The target was a bacterial SnoaL-like domain protein: MKADAKTESEVMDALRTFVRAYRDRDLKAMLELFAPDPDVVFYGNGEDEKSIGLSGIKEQAEHDWSQSAAVSLEIRWVSVSMAGPVAWLAADLEILAEGGGVEMSLPARLTAVLERRGEKWVFMQLHVSLPTREESENK

The starting binder was an antibody Fv: VH: EVQLVESGGGLVQPKGSLKLSCATSGFKFKYQTFHWVRQAPGKDLEWVARINDKRNNYATYYAASVKDRITISRDDSQSMLYLEMNSLRSEDTAMYYCVRELKLLNVKLLFFWGQGTTLTVSS VL: EIQMTQTTSSLSASLGDRVTISCRASQDVGNFLNWYQQQPDGAVKLLIYYAAKSPSGVPSRFSGSGSGTDYSLTITNLEQEDIATYFCQQSYGYPFTFGGGTKLEIK

The two are predicted to dock like this:
């Protein structure tokens, strides 16, 4: 079911805060958006980008930020749904990586599950992927 | 400042062994992927080996010309990359470059190069 | 393994000239094609990446073009500092492979 206006606003604020904290390398602000549960999950777009728990998410962020390339996310479209204390979203993003005088950008898709904990919404699961085109193997 | 400094080159007899080192600084070593690239005198650049980070199980890849004779390794605690070479041949005579990869989403660049160290295999 | 061919091993040109260096891959490399400049002292730097993108700090007189199997590096308004060897390299698959290089000399 589509989220009511208050829930949509609060969930959108959480997503925008995530995007900003990630761009600005604000680890504290970023981690505060996630549940402290040991089985919270973040999937990035790379093969090596499965993170479990806050410690895994912290290590993934530090890994990303150590690559010399700054990574930023631009939100292009979002849909927010809810059922009781659970919300989920789908989003279209643009990911830009730049550093050392080089850059690349790609479209991406994000899905997330959030749970209401007290007066805030926290991420329980977050998944970023790239739309792919399979190439024919001629071998 | 990203720095890679190769060392351990020199003169070695055929069938001998040598271990090249690459000392690094100015970045968090444990999160990076590294390569070795070599160039024989008057020849083209030749990619030799790659080692990934811990999240990728330190996966290694080798050029066919050097497989089974060469081992790439790393010590994350000391920020050191190594290339161990055994059963050396005259065609292994080259300048050896240590290279740190820069990953830009789906693009992998041989971007940060050391100055190189020379290995000479003589008869 | 993907073979990279630079049919011209050396070029001689005058200051101010325009030159084009060709590179052919043995299969489609999906624009995962880079160009490197190697100075006479052996120093190597990235010149062009992803077929046609330029790092900041690389003069605009260097440009890359091509797709599929055929790629080119173009240098305009040649300057003395452009005396170097130029290598193409594919990063589509392992092993990464380089072209044979094109040595540029200026009269």
């Amino acid at each position: 079911m589509k989220a009511d206006a208050k829930t949509e606003s609060e969930v959108m604020d959480a997503l925008r805060t995530f995007v900003r904290a990630y761009r600005d390398r604000d680890l504290k602000a970023m981690l505060e958006l996630f549940a402290p549960d040991p089985d919270v999950v973040f999937y990035g777009n790379g093969e090596d980008e499965k993170s479990i728990g806050l410690s895994g998410i912290k290590e993934q962020a530090e890994h990303d930020w150590s690559q010399s390339a700054a990574v930023s996310l631009e939100i292009r479209w979002v849909s927010v749904s809810m059922a009781g204390p659970v919300a989920w979203l789908a989003a279209d993003l643009e990911i830009l990586a730049e550093g050392g005088g080089v850059e690349m950008s790609l479209p991406a898709r994000l899905t997330a599950v959030l749970e209401r904990r007290g007066e805030k919404w926290v991420f329980m699961q977050l998944h970023v992927s790239l739309p792919t085109r399979e190439e024919s193997e001629n071998k | 400042e990203v720095q890679l400094v190769e060392s351990g080159g020199g003169l070695v007899q055929p069938k001998g062994s040598l271990k090249l080192s690459c000392a690094t600084s100015g970045f968090k070593f444990k999160y990076q992927t590294f390569h070795w690239v070599r160039q024989a005198p008057g020849k083209d650049l030749e990619w030799v080996a790659r080692i990934n980070d811990k999240r990728n199980n330190y996966a290694t890849y080798y050029a066919a010309s050097v497989k089974d004779r060469i081992t790439i390794s790393r010590d994350d605690s000391q920020s050191m990359l190594y290339l161990e070479m055994n059963s050396l041949r005259s065609e292994d005579t080259a300048m050896y470059y240590c290279v740190r990869e820069l990953k830009l989403l789906n693009v992998k660049l041989l971007f940060f190069w050391g100055q190189g160290t020379t290995l000479t295999v003589s008869s | 393994e993907i073979q990279m061919t630079q049919t011209t091993s050396s070029l001689s040109a005058s200051l101010g000239d325009r030159v084009t260096i060709s590179c052919r891959a043995s299969q489609d490399v999906g624009n995962f094609l880079n160009w490197y400049q190697q100075q006479p002292d052996g120093a190597v730097k990235l010149l062009i990446y992803y077929a046609a993108k330029s790092p900041s700090g690389v003069p605009s007189r260097f440009s890359g073009s091509g797709s599929g199997t055929d790629y080119s590096l173009t240098i305009t308004n040649l300057e003395q500092e452009d005396i170097a060897t130029y290598f193409c390299q594919q990063s589509y698959g392992y092993p990464f492979t380089f072209g044979g290089g094109t040595k540029l000399e200026i009269k």

The site had two main parts. On a target strand segment running from Ile95 to Leu106, Ala97, Val102 and Met104 offered a nonpolar surface to CDR-H3, CDR-L2 and the adjacent VL framework. A more polar helical face, including Gln60, His63, Ser66 and Gln67, met CDR-H1 and CDR-H2, with the loop residue Asp48 nearby. Numbering is sequential along each chain; binder residues are marked VH or VL, and unmarked residues belong to the target. All structures and effects were computed, and none was measured experimentally. Each design was made from, and compared with, the best so far, termed the incumbent.

The predicted effect of VH R55K/L104A on binding was strongly detrimental. In the starting design, VH Arg55 hydrogen-bonded to Gln60 and the Asp48 backbone, while VH Leu104 lay against Ala97, Val102, Glu103 and Met104. The variant could not be placed reliably on the target, so its contacts offered no explanation, although alanine would be expected to leave much of the leucine's space empty.

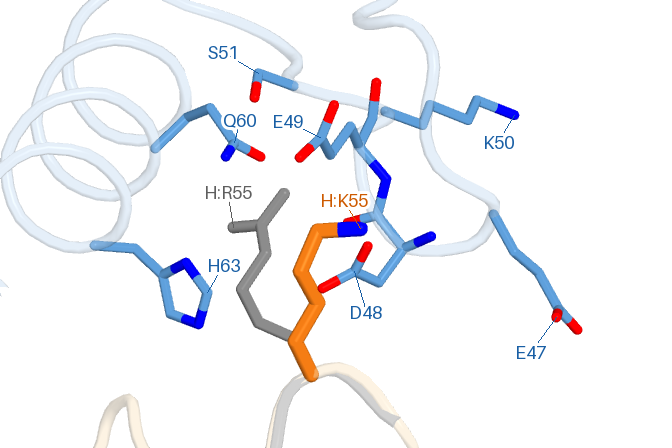
VH R55K near Asp48, Gln60 and His63, with the variant overlaid on the earlier pose, the old side chain gray, the new one orange and target residues blue. Only one of the repeated predictions is pictured each time, with dashes for its possible hydrogen bonds; some don't hold up in repeat predictions, and the text doesn't count them.

The VH R55A/VL S56R variant was expected to bind about as well as the incumbent. VH Ala55 gave up the arginine's hydrogen bonds and only grazed His63. In CDR-L2, VL Arg56 kept the backbone hydrogen bond to Gly101 and added a salt bridge to Glu98. The loss and gain may have offset each other, or both may have mattered little.

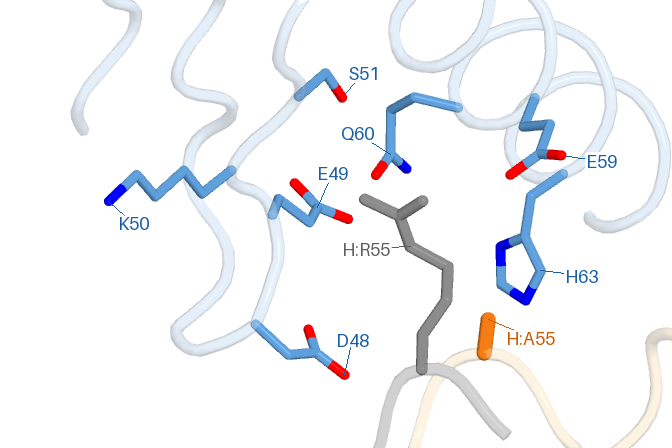
VH R55A near Asp48, Gln60 and His63.

Modelled affinity after VH Y31M/L104S stood below that of the incumbent. In CDR-H1, VH Met31 retained the tyrosine's backbone hydrogen bonds to His63 and Gln67 and its packing against His63 and Ser66, but no longer reached Glu62. VH Ser104, small and polar, left the nonpolar strand surface and touched Gln67 instead. This was the likelier cause, though the edits were not separated.

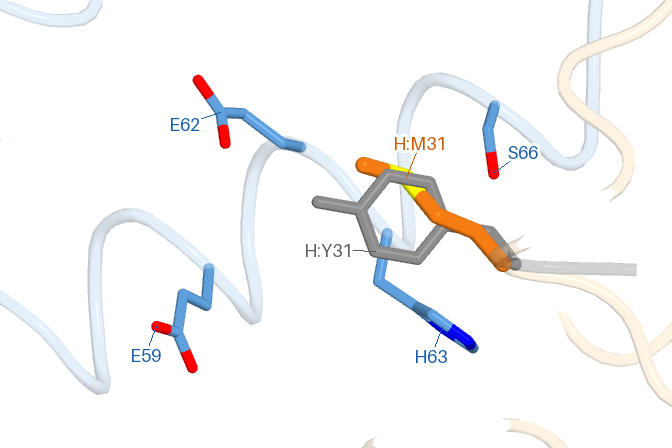
VH Y31M beside Glu59, Glu62, His63 and Ser66.

The VH R55K/VL N31K variant was predicted to be a stronger binder and became the incumbent. VH Lys55 kept the hydrogen bond to Gln60, dropped that to the Asp48 backbone and packed against His63 as well as Gln60. The VH Tyr31 backbone lost its bond to His63, and VL residue 31 made no persistent contact before or after. A flexible lysine may have fitted the helix better, or the added positive charge may have suited this acidic target; neither edit could be credited alone.

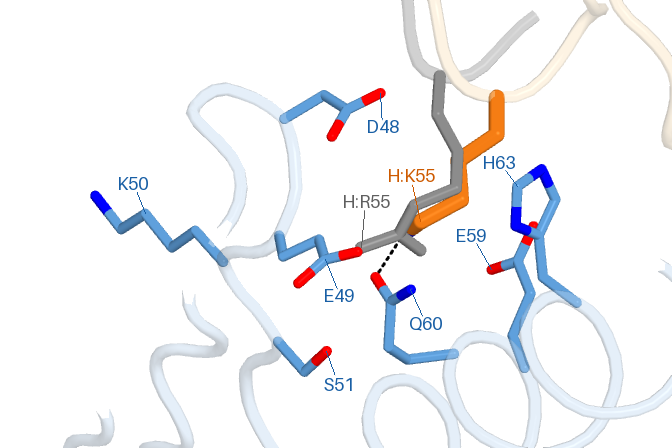
VH R55K near Asp48, Gln60 and His63.

The computed effect of VH N56I was neutral, and the edit was not kept. In CDR-H2, isoleucine still rested against Asp48 but could not form the asparagine's hydrogen bond, suggesting that this bond contributed little.

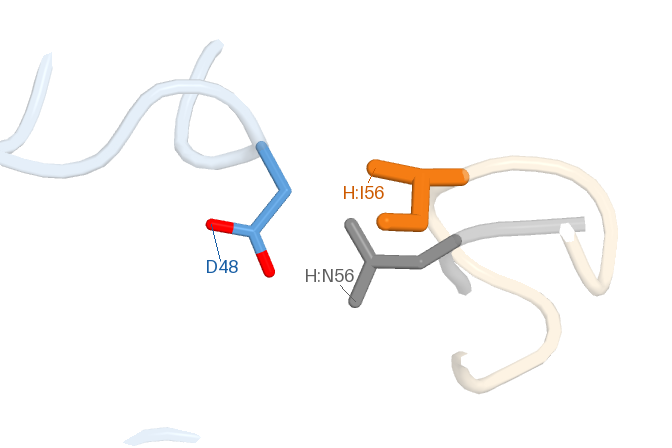
VH N56I beside Asp48.

The VH Y31V variant was likewise expected to bind as well as the incumbent, which stayed in place. Valine preserved the packing against His63 and Ser66 and the backbone hydrogen bond to Gln67, although VH Asn56 lost its bond to Asp48. The aromatic ring appeared dispensable, consistent with a position that bonded through its main chain.

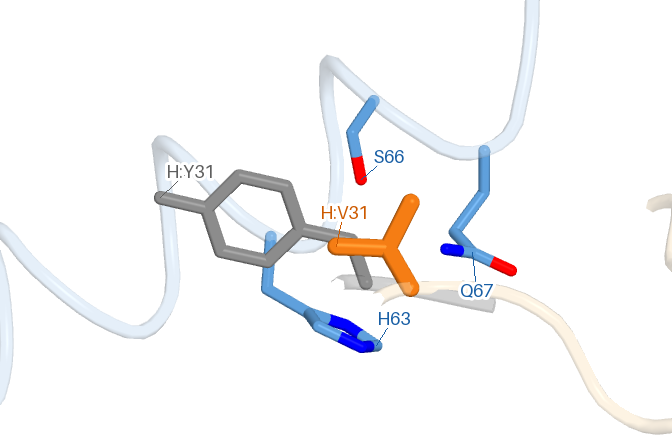
VH Y31V beside His63, Ser66 and Gln67.

Predicted affinity after VH L104K fell below that of the incumbent. Lysine kept most of the leucine's neighbors, lost Glu103, reached Ser68 and Gly99, and hydrogen-bonded to the Gln67 backbone. The added contacts probably did not repay the cost of replacing a branched hydrophobic side chain with a charged one beside Ala97, Val102 and Met104.

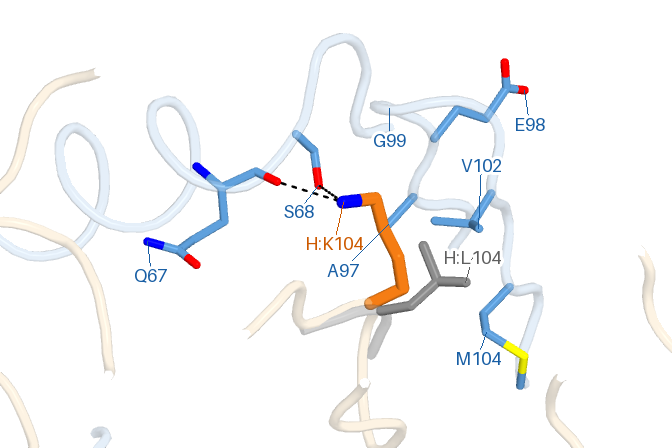
VH L104K among Gln67, Ser68, Ala97, Val102 and Met104.

The VL D28W variant was modelled as an equivalent binder and was not retained. This CDR-L1 edit exchanged a salt bridge to Arg133 for packing against Arg133, Glu134 and Glu135. The pose shifted, and VH Asn106 lost contact with Leu106. A large ring against this charged stretch thus brought no apparent net benefit.

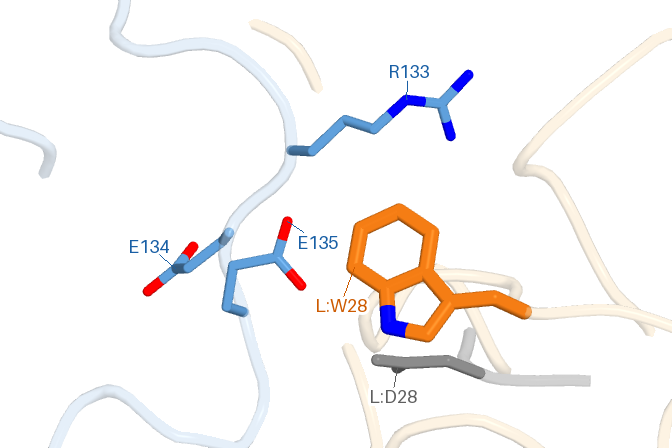
VL D28W beside Arg133, Glu134 and Glu135.

The predicted effect of VL G93T was neutral, leaving the incumbent unchanged. Neither glycine nor threonine at this CDR-L3 position contacted the target consistently.

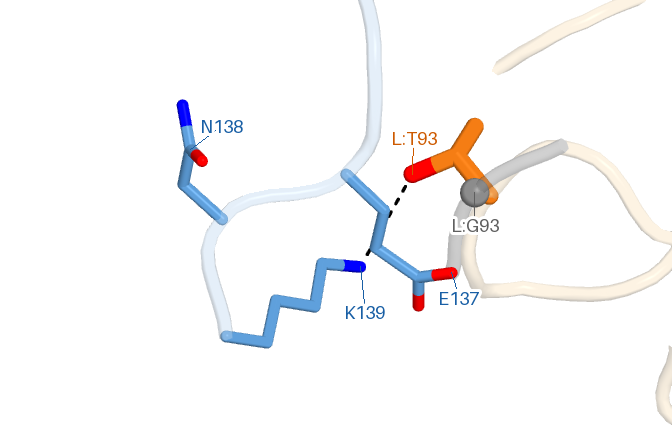
VL G93T with Glu137, Asn138 and Lys139.

The VH L104Y/VL G30E variant was expected to bind far less tightly than the incumbent. VH Tyr104 covered much of the leucine's site and hydrogen-bonded to the Gly99 backbone, but lost Glu103, while neighboring VH Leu105 lost Ala97, Met104 and Ser105. VL Glu30 only brushed Arg133, where glycine had made no stable contact. The ring may have displaced CDR-H3, although a cost from the added negative charge could not be excluded.

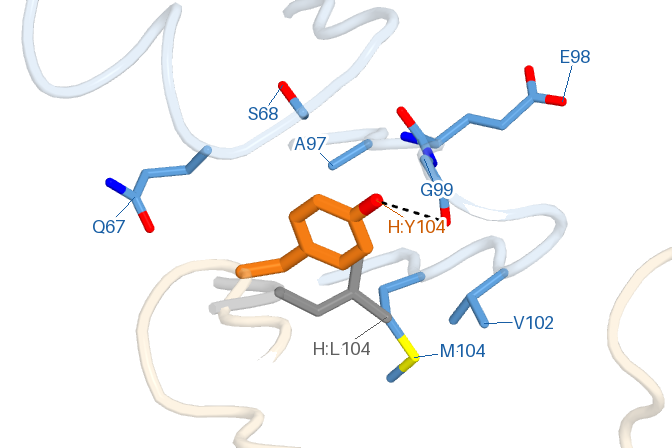
VH L104Y among Ser68, Ala97, Gly99, Val102 and Met104.

Computed affinity after VH Q32F stood above that of the incumbent, and the edit was carried forward. In the incumbent, this CDR-H1 glutamine scarcely reached Ser66 and Gln67, whereas phenylalanine packed against both. The ring probably filled underused space at the end of the helix, where even polar residues offer carbon atoms to pack against.

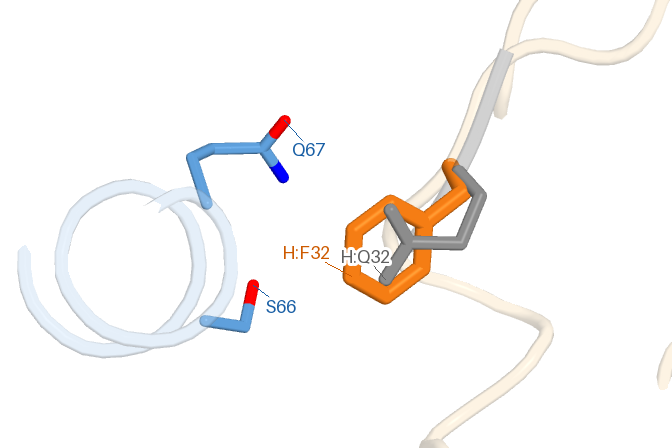
VH Q32F beside Ser66 and Gln67.

The VL Y49K variant was predicted to be a much weaker binder than the new incumbent. The framework tyrosine had lain across Val102, Glu103 and Met104 and hydrogen-bonded to the Glu103 backbone; lysine retained only Val102. VL Ser56 gained a bond to the Gly101 backbone, but VH Leu104 lost Ser68 and Glu103, and VH Leu109 lost Val102. The tyrosine therefore appeared both to grip the strand and to support CDR-H3.

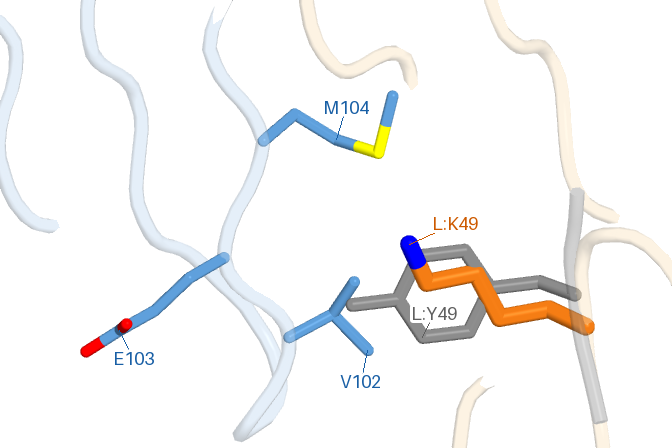
VL Y49K beside Val102, Glu103 and Met104.

The modelled effect of VL G30R/P55V was neutral, and neither edit was adopted. VL Arg30 made only marginal contact with Glu134 and Glu135, while VL Val55 packed against Val102 as proline had. Either small nonpolar side chain seemed adequate there.

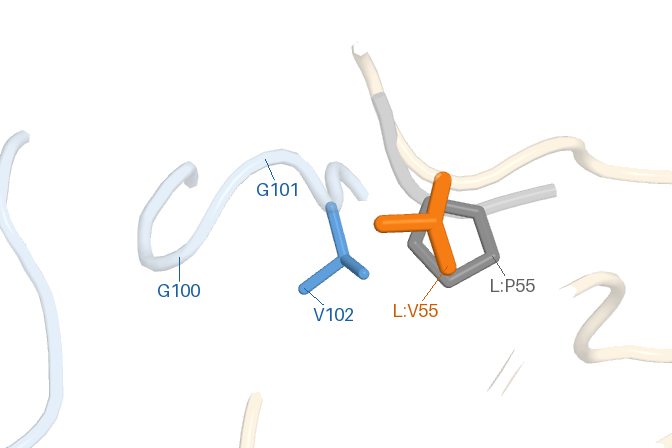
VL P55V beside Gly100, Gly101 and Val102.

The VH L104F/N106M variant was expected to bind far less tightly than the incumbent. VH Phe104 kept the leucine's contacts except Glu103, and VH Met106 touched Leu130 in place of Leu106. VH Leu105 lost Ala97 and Met104, and VH Phe32 lost Ser66, despite new bonds from VH Lys103 to Asp48 and from VL Ser56 to Gly101. The resemblance to the VH Tyr104 design suggested crowding by the ring, but the methionine may also have contributed.

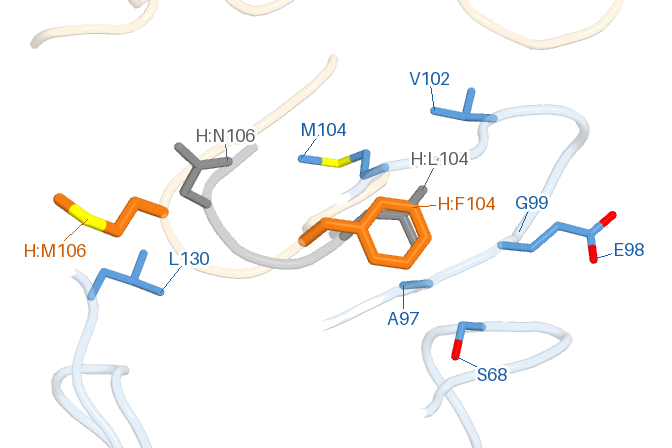
VH L104F/N106M near Ser68, Ala97, Val102, Met104 and Leu130.

Predicted affinity after VH Y31L/N106I stood far below that of the incumbent. VH Leu31 kept the backbone hydrogen bonds but lost Ser66, and VH Ile106 added Leu130 to its contact with Leu106. Elsewhere, VH Phe32 lost Ser66, VH Leu104 lost Ser68 and VH Leu105 lost Ser105. The earlier tolerance of valine at VH 31 pointed tentatively to the isoleucine as disturbing CDR-H3, but neither edit was tested alone.

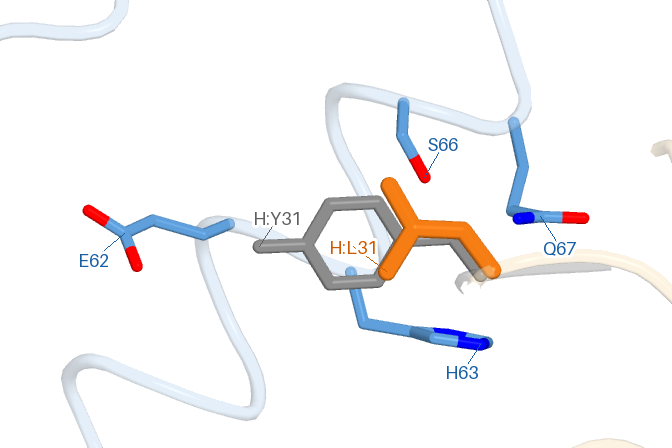
VH Y31L beside Glu62, His63, Ser66 and Gln67.

The best design carried VH Q32F/R55K and VL N31K and was predicted to bind more tightly than the start, with moderate confidence in the modelled interface: VH: EVQLVESGGGLVQPKGSLKLSCATSGFKFKYFTFHWVRQAPGKDLEWVARINDKKNNYATYYAASVKDRITISRDDSQSMLYLEMNSLRSEDTAMYYCVRELKLLNVKLLFFWGQGTTLTVSS VL: EIQMTQTTSSLSASLGDRVTISCRASQDVGKFLNWYQQQPDGAVKLLIYYAAKSPSGVPSRFSGSGSGTDYSLTITNLEQEDIATYFCQQSYGYPFTFGGGTKLEIK

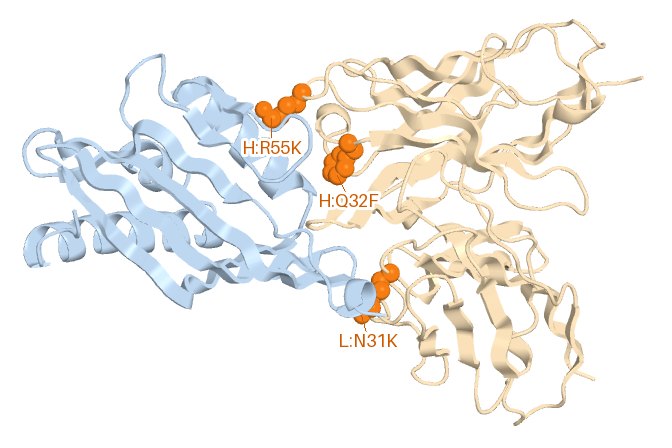
The final complex, with the target pale blue, the binder pale orange and side chains differing from the start shown as orange spheres.

Overall, the predictions favored close nonpolar packing on the strand surface around Ala97, Val102, Met104 and Leu106, supplied by VH Leu104, VH Leu105 and VL Tyr49, with the tyrosine also bonding to the Glu103 backbone. At the helix, they favored phenylalanine at VH 32 against Ser66 and Gln67, and lysine at VH 55 against Gln60 and His63, the latter supported only together with VL Lys31. VH 31, VH 56, VL 28, VL 55 and VL 93 tolerated the substitutions seen in neutral designs, without a predicted gain. The predictions argued against smaller, charged or aromatic replacements for VH Leu104, against lysine at VL 49 and, less certainly, against larger hydrophobic residues in place of VH Asn106. New contacts were not favored when they came at the expense of the existing CDR-H3 packing.